User: The target is a CMP/dCMP-type deaminase domain-containing protein from Teratosphaeriaceae, possibly just one domain: MATLNVFPKRPPHPTAAQSETAIEACLVIQRRGVENGKQPFAAVLVASDNETILLSHSNIDHVNHAESCLARLAARHYSQAFLWQCTLYTTWEPCAMCTATCYWANIGRIMYAASEEQLMQLTDRGNEENMTLALPCRKVIECGQKDVEILGPLTGLDQKVIRESAEYWRKQT

The starting minibinder, 66 residues long: MKVFIFDENMSDKEIYAAIKAYYKYKPEHGQSPLNVSDKSDEELLELIKSMGFESVRDFYRKEFLE

Here is the predicted structure of the unmutated complex.
């Protein structure tokens, strides 16, 4: 009898350099999205080697967020067991919708540079372009049975993400 | 190290190359493997159309950007 295992052992945590490379790739994609009129959000999917970027996504619109689109894309390309050993990197802490999408896709590790609280402070409460939903991604995972690992904010990289995004949000006023 | 970034601003020529590189590398065969071995751009387009897509850009958008 074959035993299905959709929770194989995850890779070690990435080094600081590996995390930086992944977040820098997100920033490249984010900048290209902004040039096309999109909000400054992006995500990349990294294989179990903590280095290979397999897929990426930018924000599409107010519903089709970078992380949720990437998670749905990943599920079309890779098995649950494979994705449990992958890492989704994103510039900002994923919202509840995006976190749940990653959860169902079986992506075993989520890493974000800057927190949702930092985004809320940057955009001020009541900014019609970004009315944040204040439900932490860790709370979403706590309600589920999968042990999805969440790492972030990433000290140092969060400030880089905030600085680059601040230009965009200033222009929206 | 391999880096696959899919950009909506790629030219058609770049899209063909990106698709071939991705599917030649793709580490897992289980979901929707696409055999790109030794295919010309024209042969790849024919395969893509046989799968029901209108063009290489249509396939690219639906499989990597949407």
């Amino acid at each position: 009898m074959a035993t299905l295992n959709v929770f194989p052992k995850r890779p070690p945590h990435p080094t600081a350099a590996q995390s930086e490379t992944a977040i820098e790739a997100c920033l490249v994609i984010q900048r290209r999205g902004v040039e096309n009129g999109k909000q400054p959000f992006a995500a990349v999917l990294v294989a179990s080697d903590n280095e290979t970027i397999l897929l990426s996504h930018s924000n599409i619109d107010h519903v089709n967020h970078a992380e949720s689109c990437l998670a749905r894309l990943a599920a079309r390309h890779y098995s649950q067991a494979f994705l449990w050993q992958c890492t989704l990197y994103t510039t900002w802490e994923p919202c509840a919708m995006c976190t749940a999408t990653c959860y169902w896709a079986n992506i075993g590790r989520i890493m974000y540079a800057a927190s949702e609280e930092q985004l809320m402070q940057l955009t001020d409460r009541g900014n019609e372009e970004n009315m944040t939903l204040a439900l932490p991604c860790r709370k979403v995972i706590e309600c589920g049975q999968k042990d999805v690992e969440i790492l972030g904010p990433l000290t140092g990289l969060d400030q880089k993400v905030i600085r680059e995004s601040a230009e965009y949000w200033r222009k929206q006023t | 190290m391999k880096v696959f970034i899919f950009d909506e601003n790629m030219s058609d020529k770049e899209i063909y190359a990106a698709i071939k590189a991705y599917y030649k590398y793709k580490p897992e065969h289980g979901q929707s493997p696409l055999n790109v071995s030794d295919k010309s751009d024209e042969e790849l387009l024919e395969l893509i159309k046989s799968m029901g897509f209108e063009s290489v850009r249509d396939f690219y958008r639906k499989e990597f950007l949407e």

Where do they meet?

Advisor: The binder's first residues run alongside the target's E51 to L55 and reach I29, R32 and N36. Its first and third helices meet the target's R76 to F82 region, L54, L55 and H57. All structures and outcomes here are computed, and none is measured.

User: The first round is K26R. Binder K26 hydrogen-bonds to the target's H77 backbone and rests against H77 and Y78. What would you anticipate?

Advisor: Essentially no change in predicted binding. Arginine, also long and positive, keeps the same contacts.

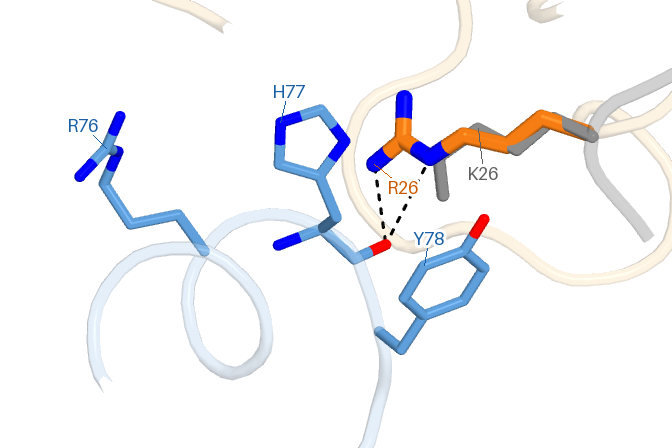
K26R near target R76, H77 and Y78, with the old side chain gray, the new one orange and target residues blue. Here and below, any dashes link polar atoms that lie close in one sampled model; the text counts only contacts that most of the models share.

User: Which way does binding move with K26Y, at that same spot?

Advisor: Sharply downward in the prediction, with no reliable placement of the binder. A rigid ring probably cannot mimic a flexible chain reaching the H77 backbone.

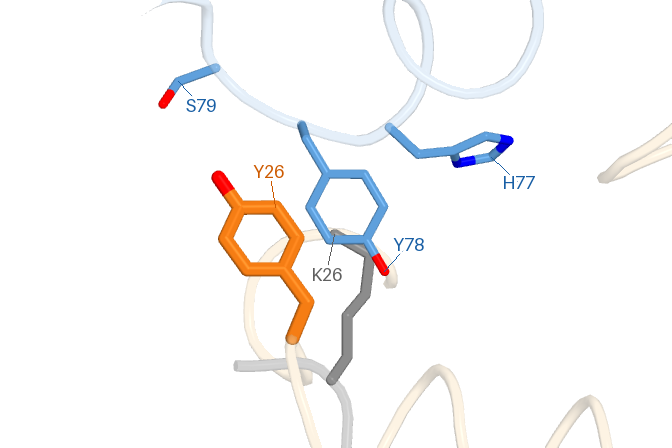
K26Y beside target H77, Y78 and S79.

User: Binder F4 pairs backbones with target I53 and leans on L54. Does F4L leave affinity intact?

Advisor: No, predicted affinity drops steeply, and the binding arrangement becomes uncertain. Leucine is still hydrophobic, so the ring's size or flatness may matter.

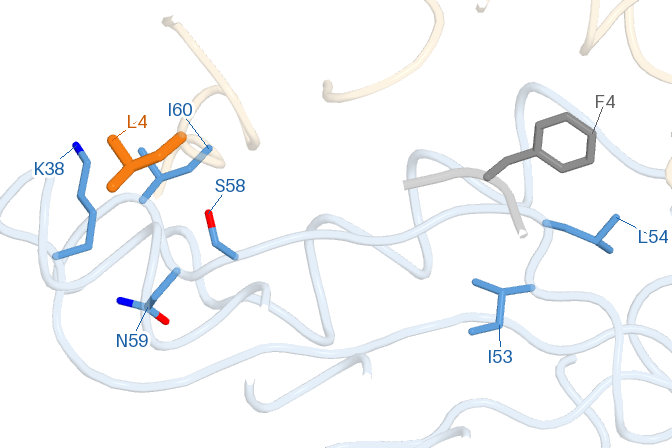
F4L, overlaid on the earlier pose, near target I53 and L54.

User: Binder D7 forms a salt bridge with target R32, while Q31 hydrogen-bonds to the A75 and S79 backbones and touches Y78. Does D7N+Q31K enhance binding?

Advisor: No, predicted binding is essentially unaltered. N7 only grazes R32. K31 bonds to the A75 and H77 backbones and touches H77 to S79, while binder H29 meets F82. Gains may offset losses.

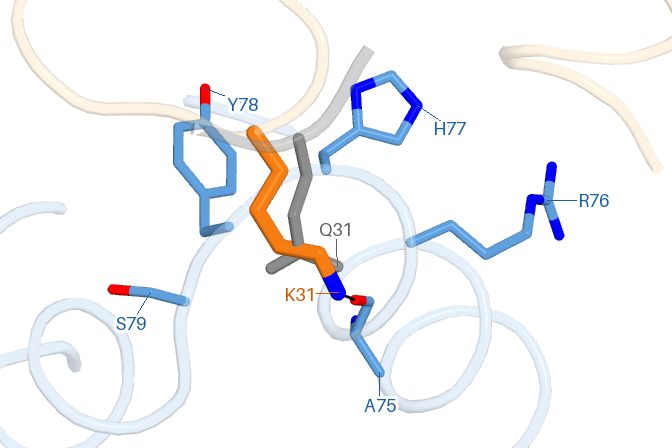
Q31K beside target A75 to S79.

User: Binder E8 hydrogen-bonds to target N36, and E63's backbone to H77. Is E8K+E63I harmful or helpful?

Advisor: Very harmful, apparently: the prediction finds no dependable complex. Removing two acids near an arginine-bearing surface could be unfavorable, but neither edit can be singled out.

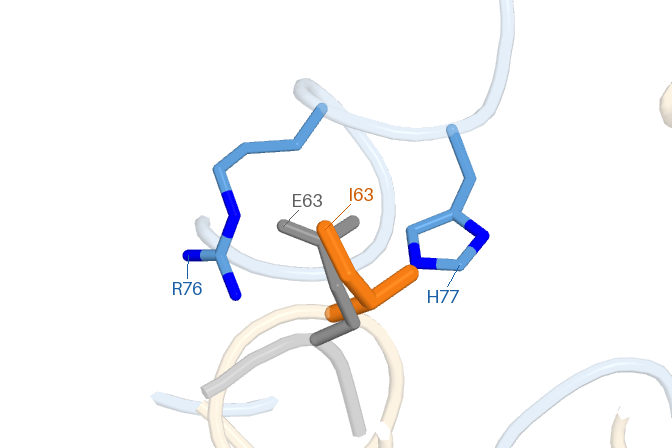
E63I, overlaid on the earlier pose, near target R76 and H77.

User: Binder M1 lies against target E51. Is M1G likely to hurt?

Advisor: No, it should help predicted binding. G1 makes a backbone hydrogen bond to E51, and binder Q31 gains contact with H77. Dropping the side chain may let the terminus settle closer. M1G enters the working design.

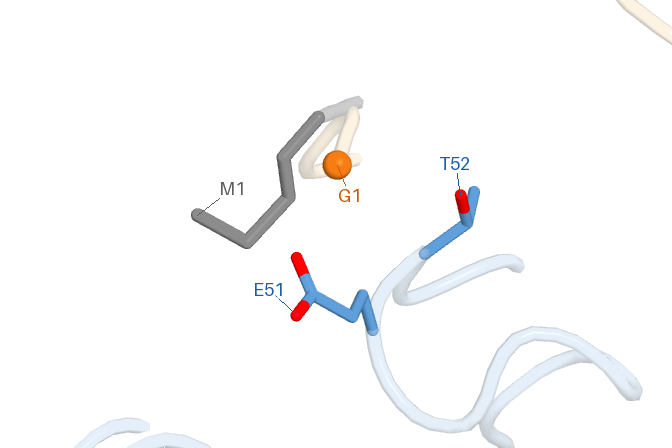
M1G beside target E51 and T52.

User: Binder Q31 now touches H77 and bonds to the A75 and S79 backbones. What would you expect from Q31E?

Advisor: A decline in predicted binding. E31 has no lasting target contact, and D7 no longer nestles against R32. Glutamate lacks glutamine's hydrogen-bond donor, which this arrangement may need.

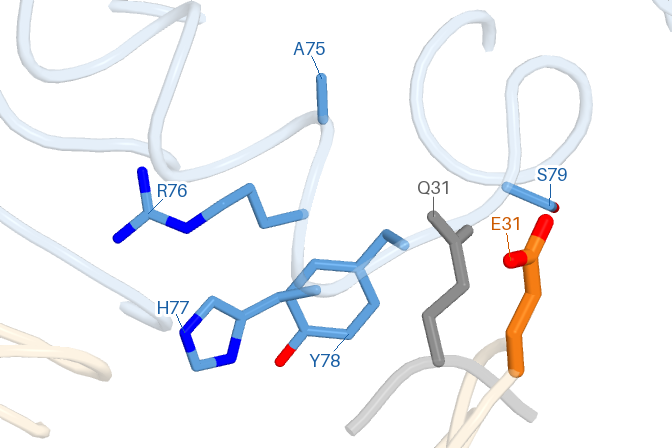
Q31E near target A75 to S79.

User: Binder K39 sits in a loop without stable target contact. Where does K39N take binding?

Advisor: Downward, as modelled. N39 is also clear of the target, yet Q31 loses its A75 and H77 contacts and D7 its close fit against R32. The effect seems indirect, and its cause is unclear.

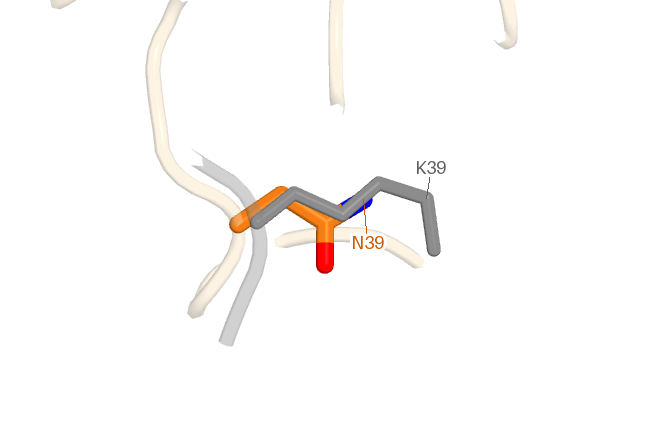
K39N, with no target residue close enough to draw.

User: Binder P27, in the first helix, rests on target L54, Y78 and F82, and Q31 still bonds to A75 and S79. Does affinity survive P27V+Q31E?

Advisor: Predicted affinity actually increases. V27 has no persistent contact, but E31 lies against Y78 and F82 and hydrogen-bonds to S79's backbone and side chain. Binder Y22 gains contact with Y78, while D7, K26 and E28 lose some interactions. Since Q31E alone hurt, replacing proline probably lets this segment reposition the glutamate. Both edits carry forward.

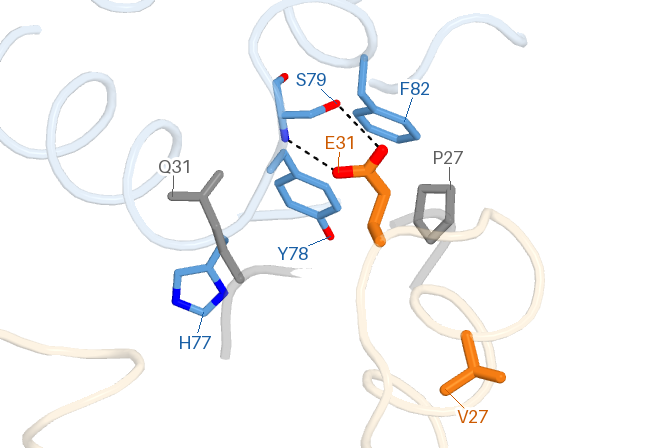
P27V+Q31E near target H77, Y78, S79 and F82, with the old binder overlaid on the new pose.

User: Binder F4 now touches target T52 and L54 and pairs with I53, while L65 skims H57. Is binding enhanced by F4R+L65A?

Advisor: No, predicted binding is greatly diminished. Neither new residue holds a contact, and binder G1, K2 and F6 let go of E51, I53 and L55. Given F4L, losing the ring is the likelier cause, though L65A may contribute.

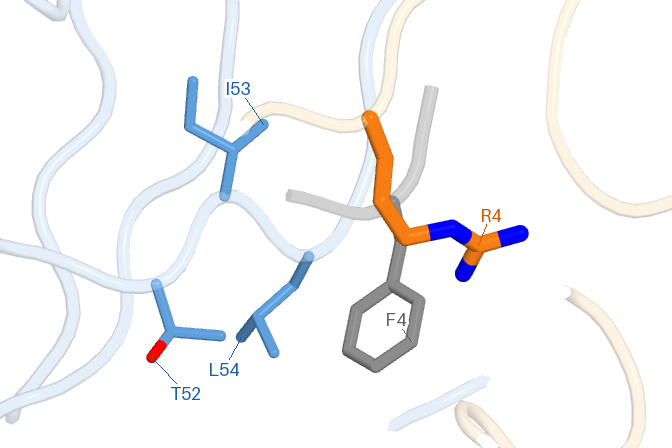
F4R beside target T52, I53 and L54.

User: Binder G1 bonds to target E51, and E31 engages Y78, S79 and F82. Does G1A+E31D help or harm?

Advisor: It harms predicted binding badly. A1 touches E51 without the hydrogen bond, and D31 keeps only Y78. Aspartate may be too short to reach S79, but the blame could be shared.

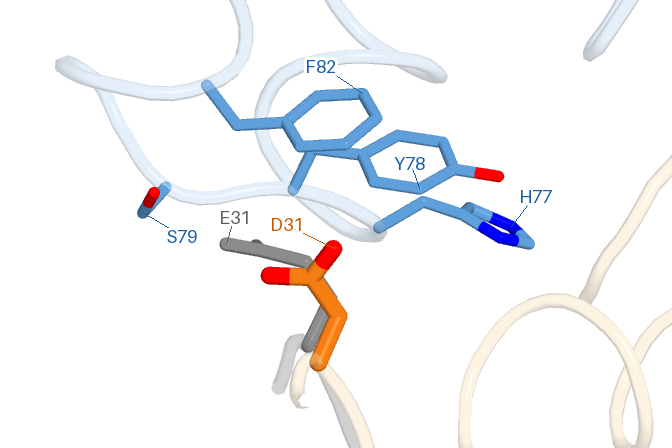
E31D near target H77, Y78, S79 and F82.

User: Binder D38 is a loop residue with no regular target contact. Would D38G hurt?

Advisor: No, the modelled interaction stays about the same. Glycine makes no contact either, and the working design keeps D38.

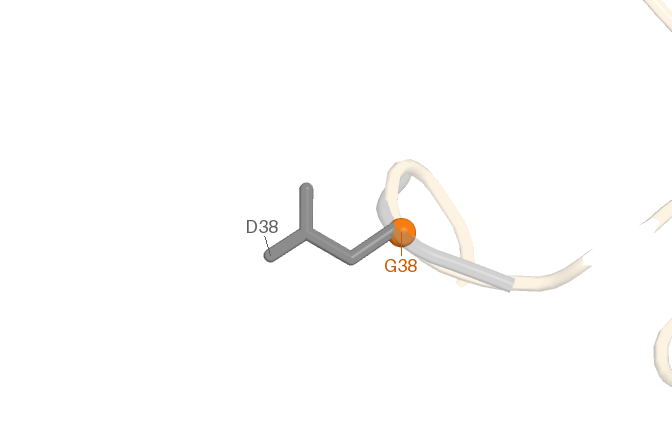
D38G, with no target residue in drawing range.

User: What do you anticipate for L45D? Binder L45, in the second helix, is off the interface.

Advisor: Little change in predicted binding. D45 also stays away from the target, though this says little about the binder's own stability.

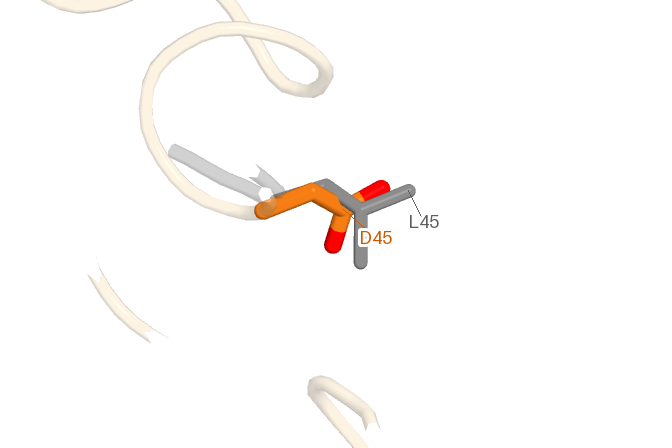
L45D, shown without nearby target residues.

User: Binder Y25 lies across target T52, L54 and F82. Which direction does Y25K move binding?

Advisor: Far downward, computationally, leaving no trustworthy pose. A slender, charged lysine probably cannot cover this largely hydrophobic patch as a ring does.

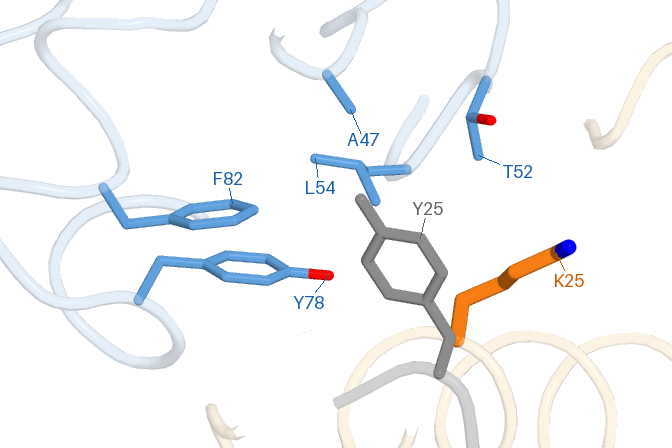
Y25K near target T52, L54, Y78 and F82.

User: Binder E31 bonds to S79 and rests on Y78 and F82. Is affinity intact with E31K?

Advisor: No, predicted affinity falls sharply. K31 still touches both rings but loses the S79 bonds, and Y22 loosens against Y78. Lysine was tolerated alongside P27 and D7N, so the need for a hydrogen-bond acceptor seems specific to the V27 arrangement.

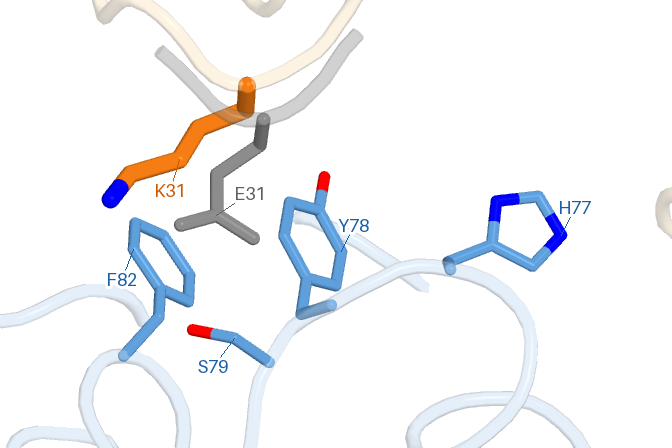
E31K beside target H77, Y78, S79 and F82.

User: Does D7Q, at the salt bridge to target R32, enhance binding?

Advisor: No, it is predicted to be essentially unaltered. Q7 hydrogen-bonds to R32 and lies against it, so the charge appears dispensable.

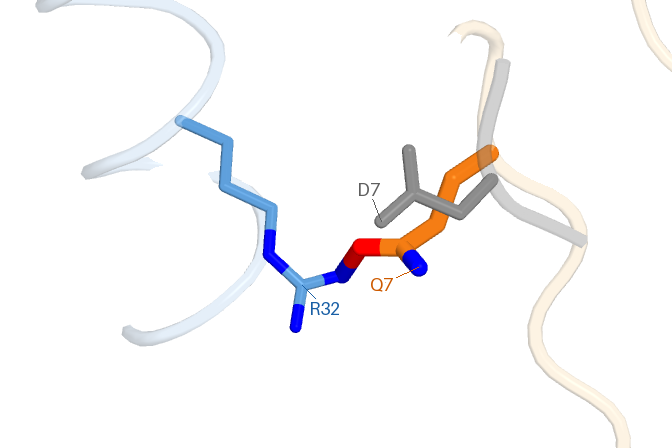
D7Q beside target R32.

User: Binder Y60, in the third helix, makes no sustained target contact. Is Y60L harmful or helpful?

Advisor: Helpful, according to the prediction. L60 stays off the target too, but binder F64 takes over from F6 against L55. Internal repacking might be responsible, though the contacts do not establish why binding gains. Y60L joins the working design.

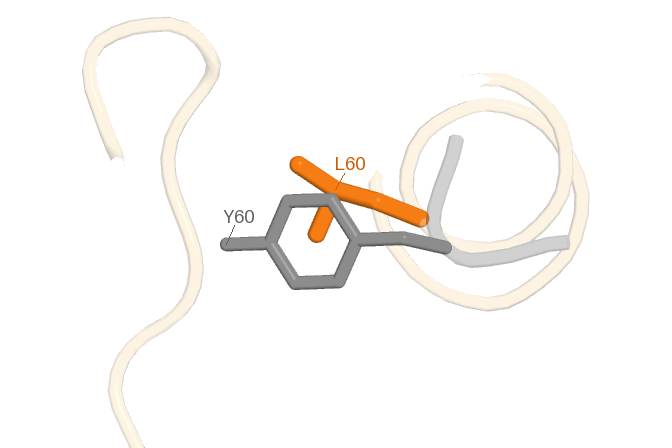
Y60L, with no target residue near enough to show.

User: Binder K26 now bonds to the H77 backbone and touches Y78. Is K26R likely to hurt in this setting?

Advisor: No, the predicted interaction stays much the same. Arginine keeps both and adds contact with H77, to no evident benefit. Lysine remains.

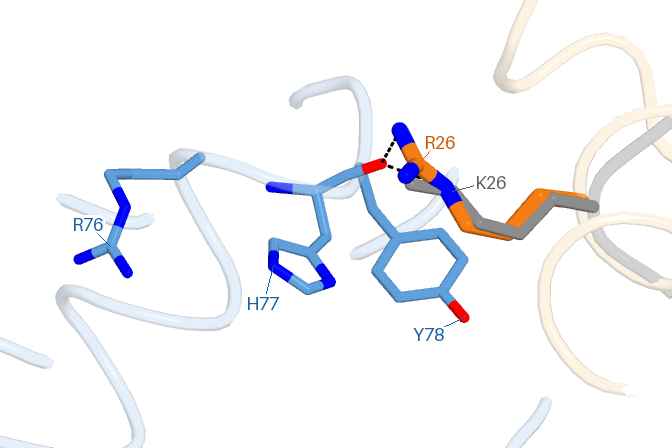
K26R near target R76, H77 and Y78.

User: Binder K2 pairs its backbone with target I53. What would you expect from K2E?

Advisor: Essentially unchanged predicted binding. E2 keeps the pairing, and a backbone interaction plausibly cares little about side-chain charge.

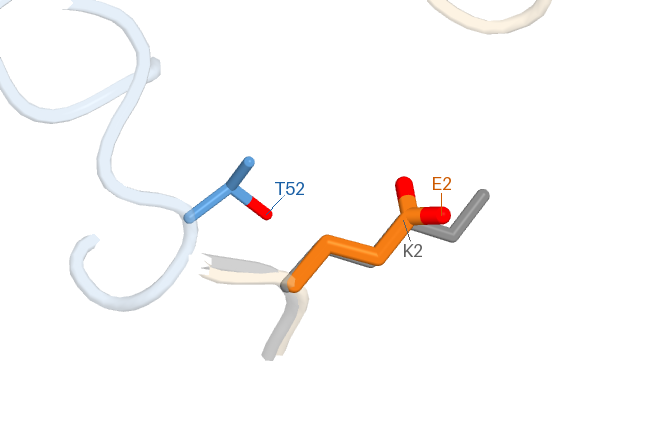
K2E near target T52.

User: Which design is best overall?

Advisor: The one carrying M1G+P27V+Q31E+Y60L, which has a confidently modelled interface and far better predicted binding than the start: GKVFIFDENMSDKEIYAAIKAYYKYKVEHGESPLNVSDKSDEELLELIKSMGFESVRDFLRKEFLE

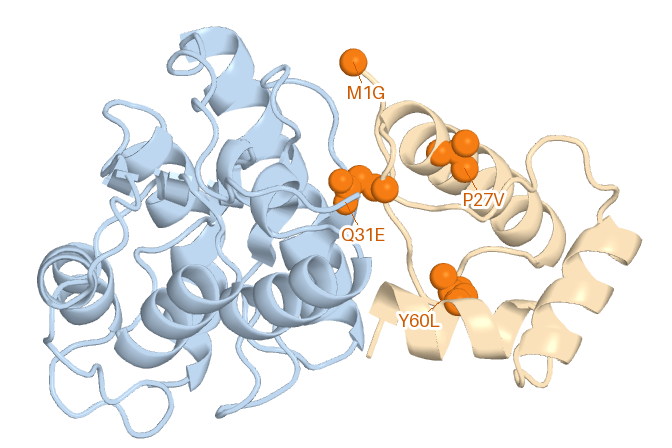
The final complex, with the target pale blue, the binder pale orange and changed side chains as orange spheres.

User: What does this target want from a binder?

Advisor: The predictions favor an extended segment pairing backbones with target I53, led by glycine at binder position 1. They favor aromatic rings at binder 4 and 25, covering the target's T52, L54 and F82, and lysine or arginine at 26 for the H77 backbone. Glutamate at 31 suits target S79 when paired with valine at 27, and leucine at 60 helps indirectly. Binder Y22 and F64 also cover L55 and H77, though no round tests them.

Binder 7 accepts aspartate or glutamine opposite R32, and positions 2, 38 and 45 tolerate the edits tried. The predictions argue against replacing the rings at 4 and 25, tyrosine at 26, asparagine at 39 and E8K+E63I. They also disfavor glutamate at 31 while P27 remains, and shortening that glutamate or reversing its charge once V27 is in place.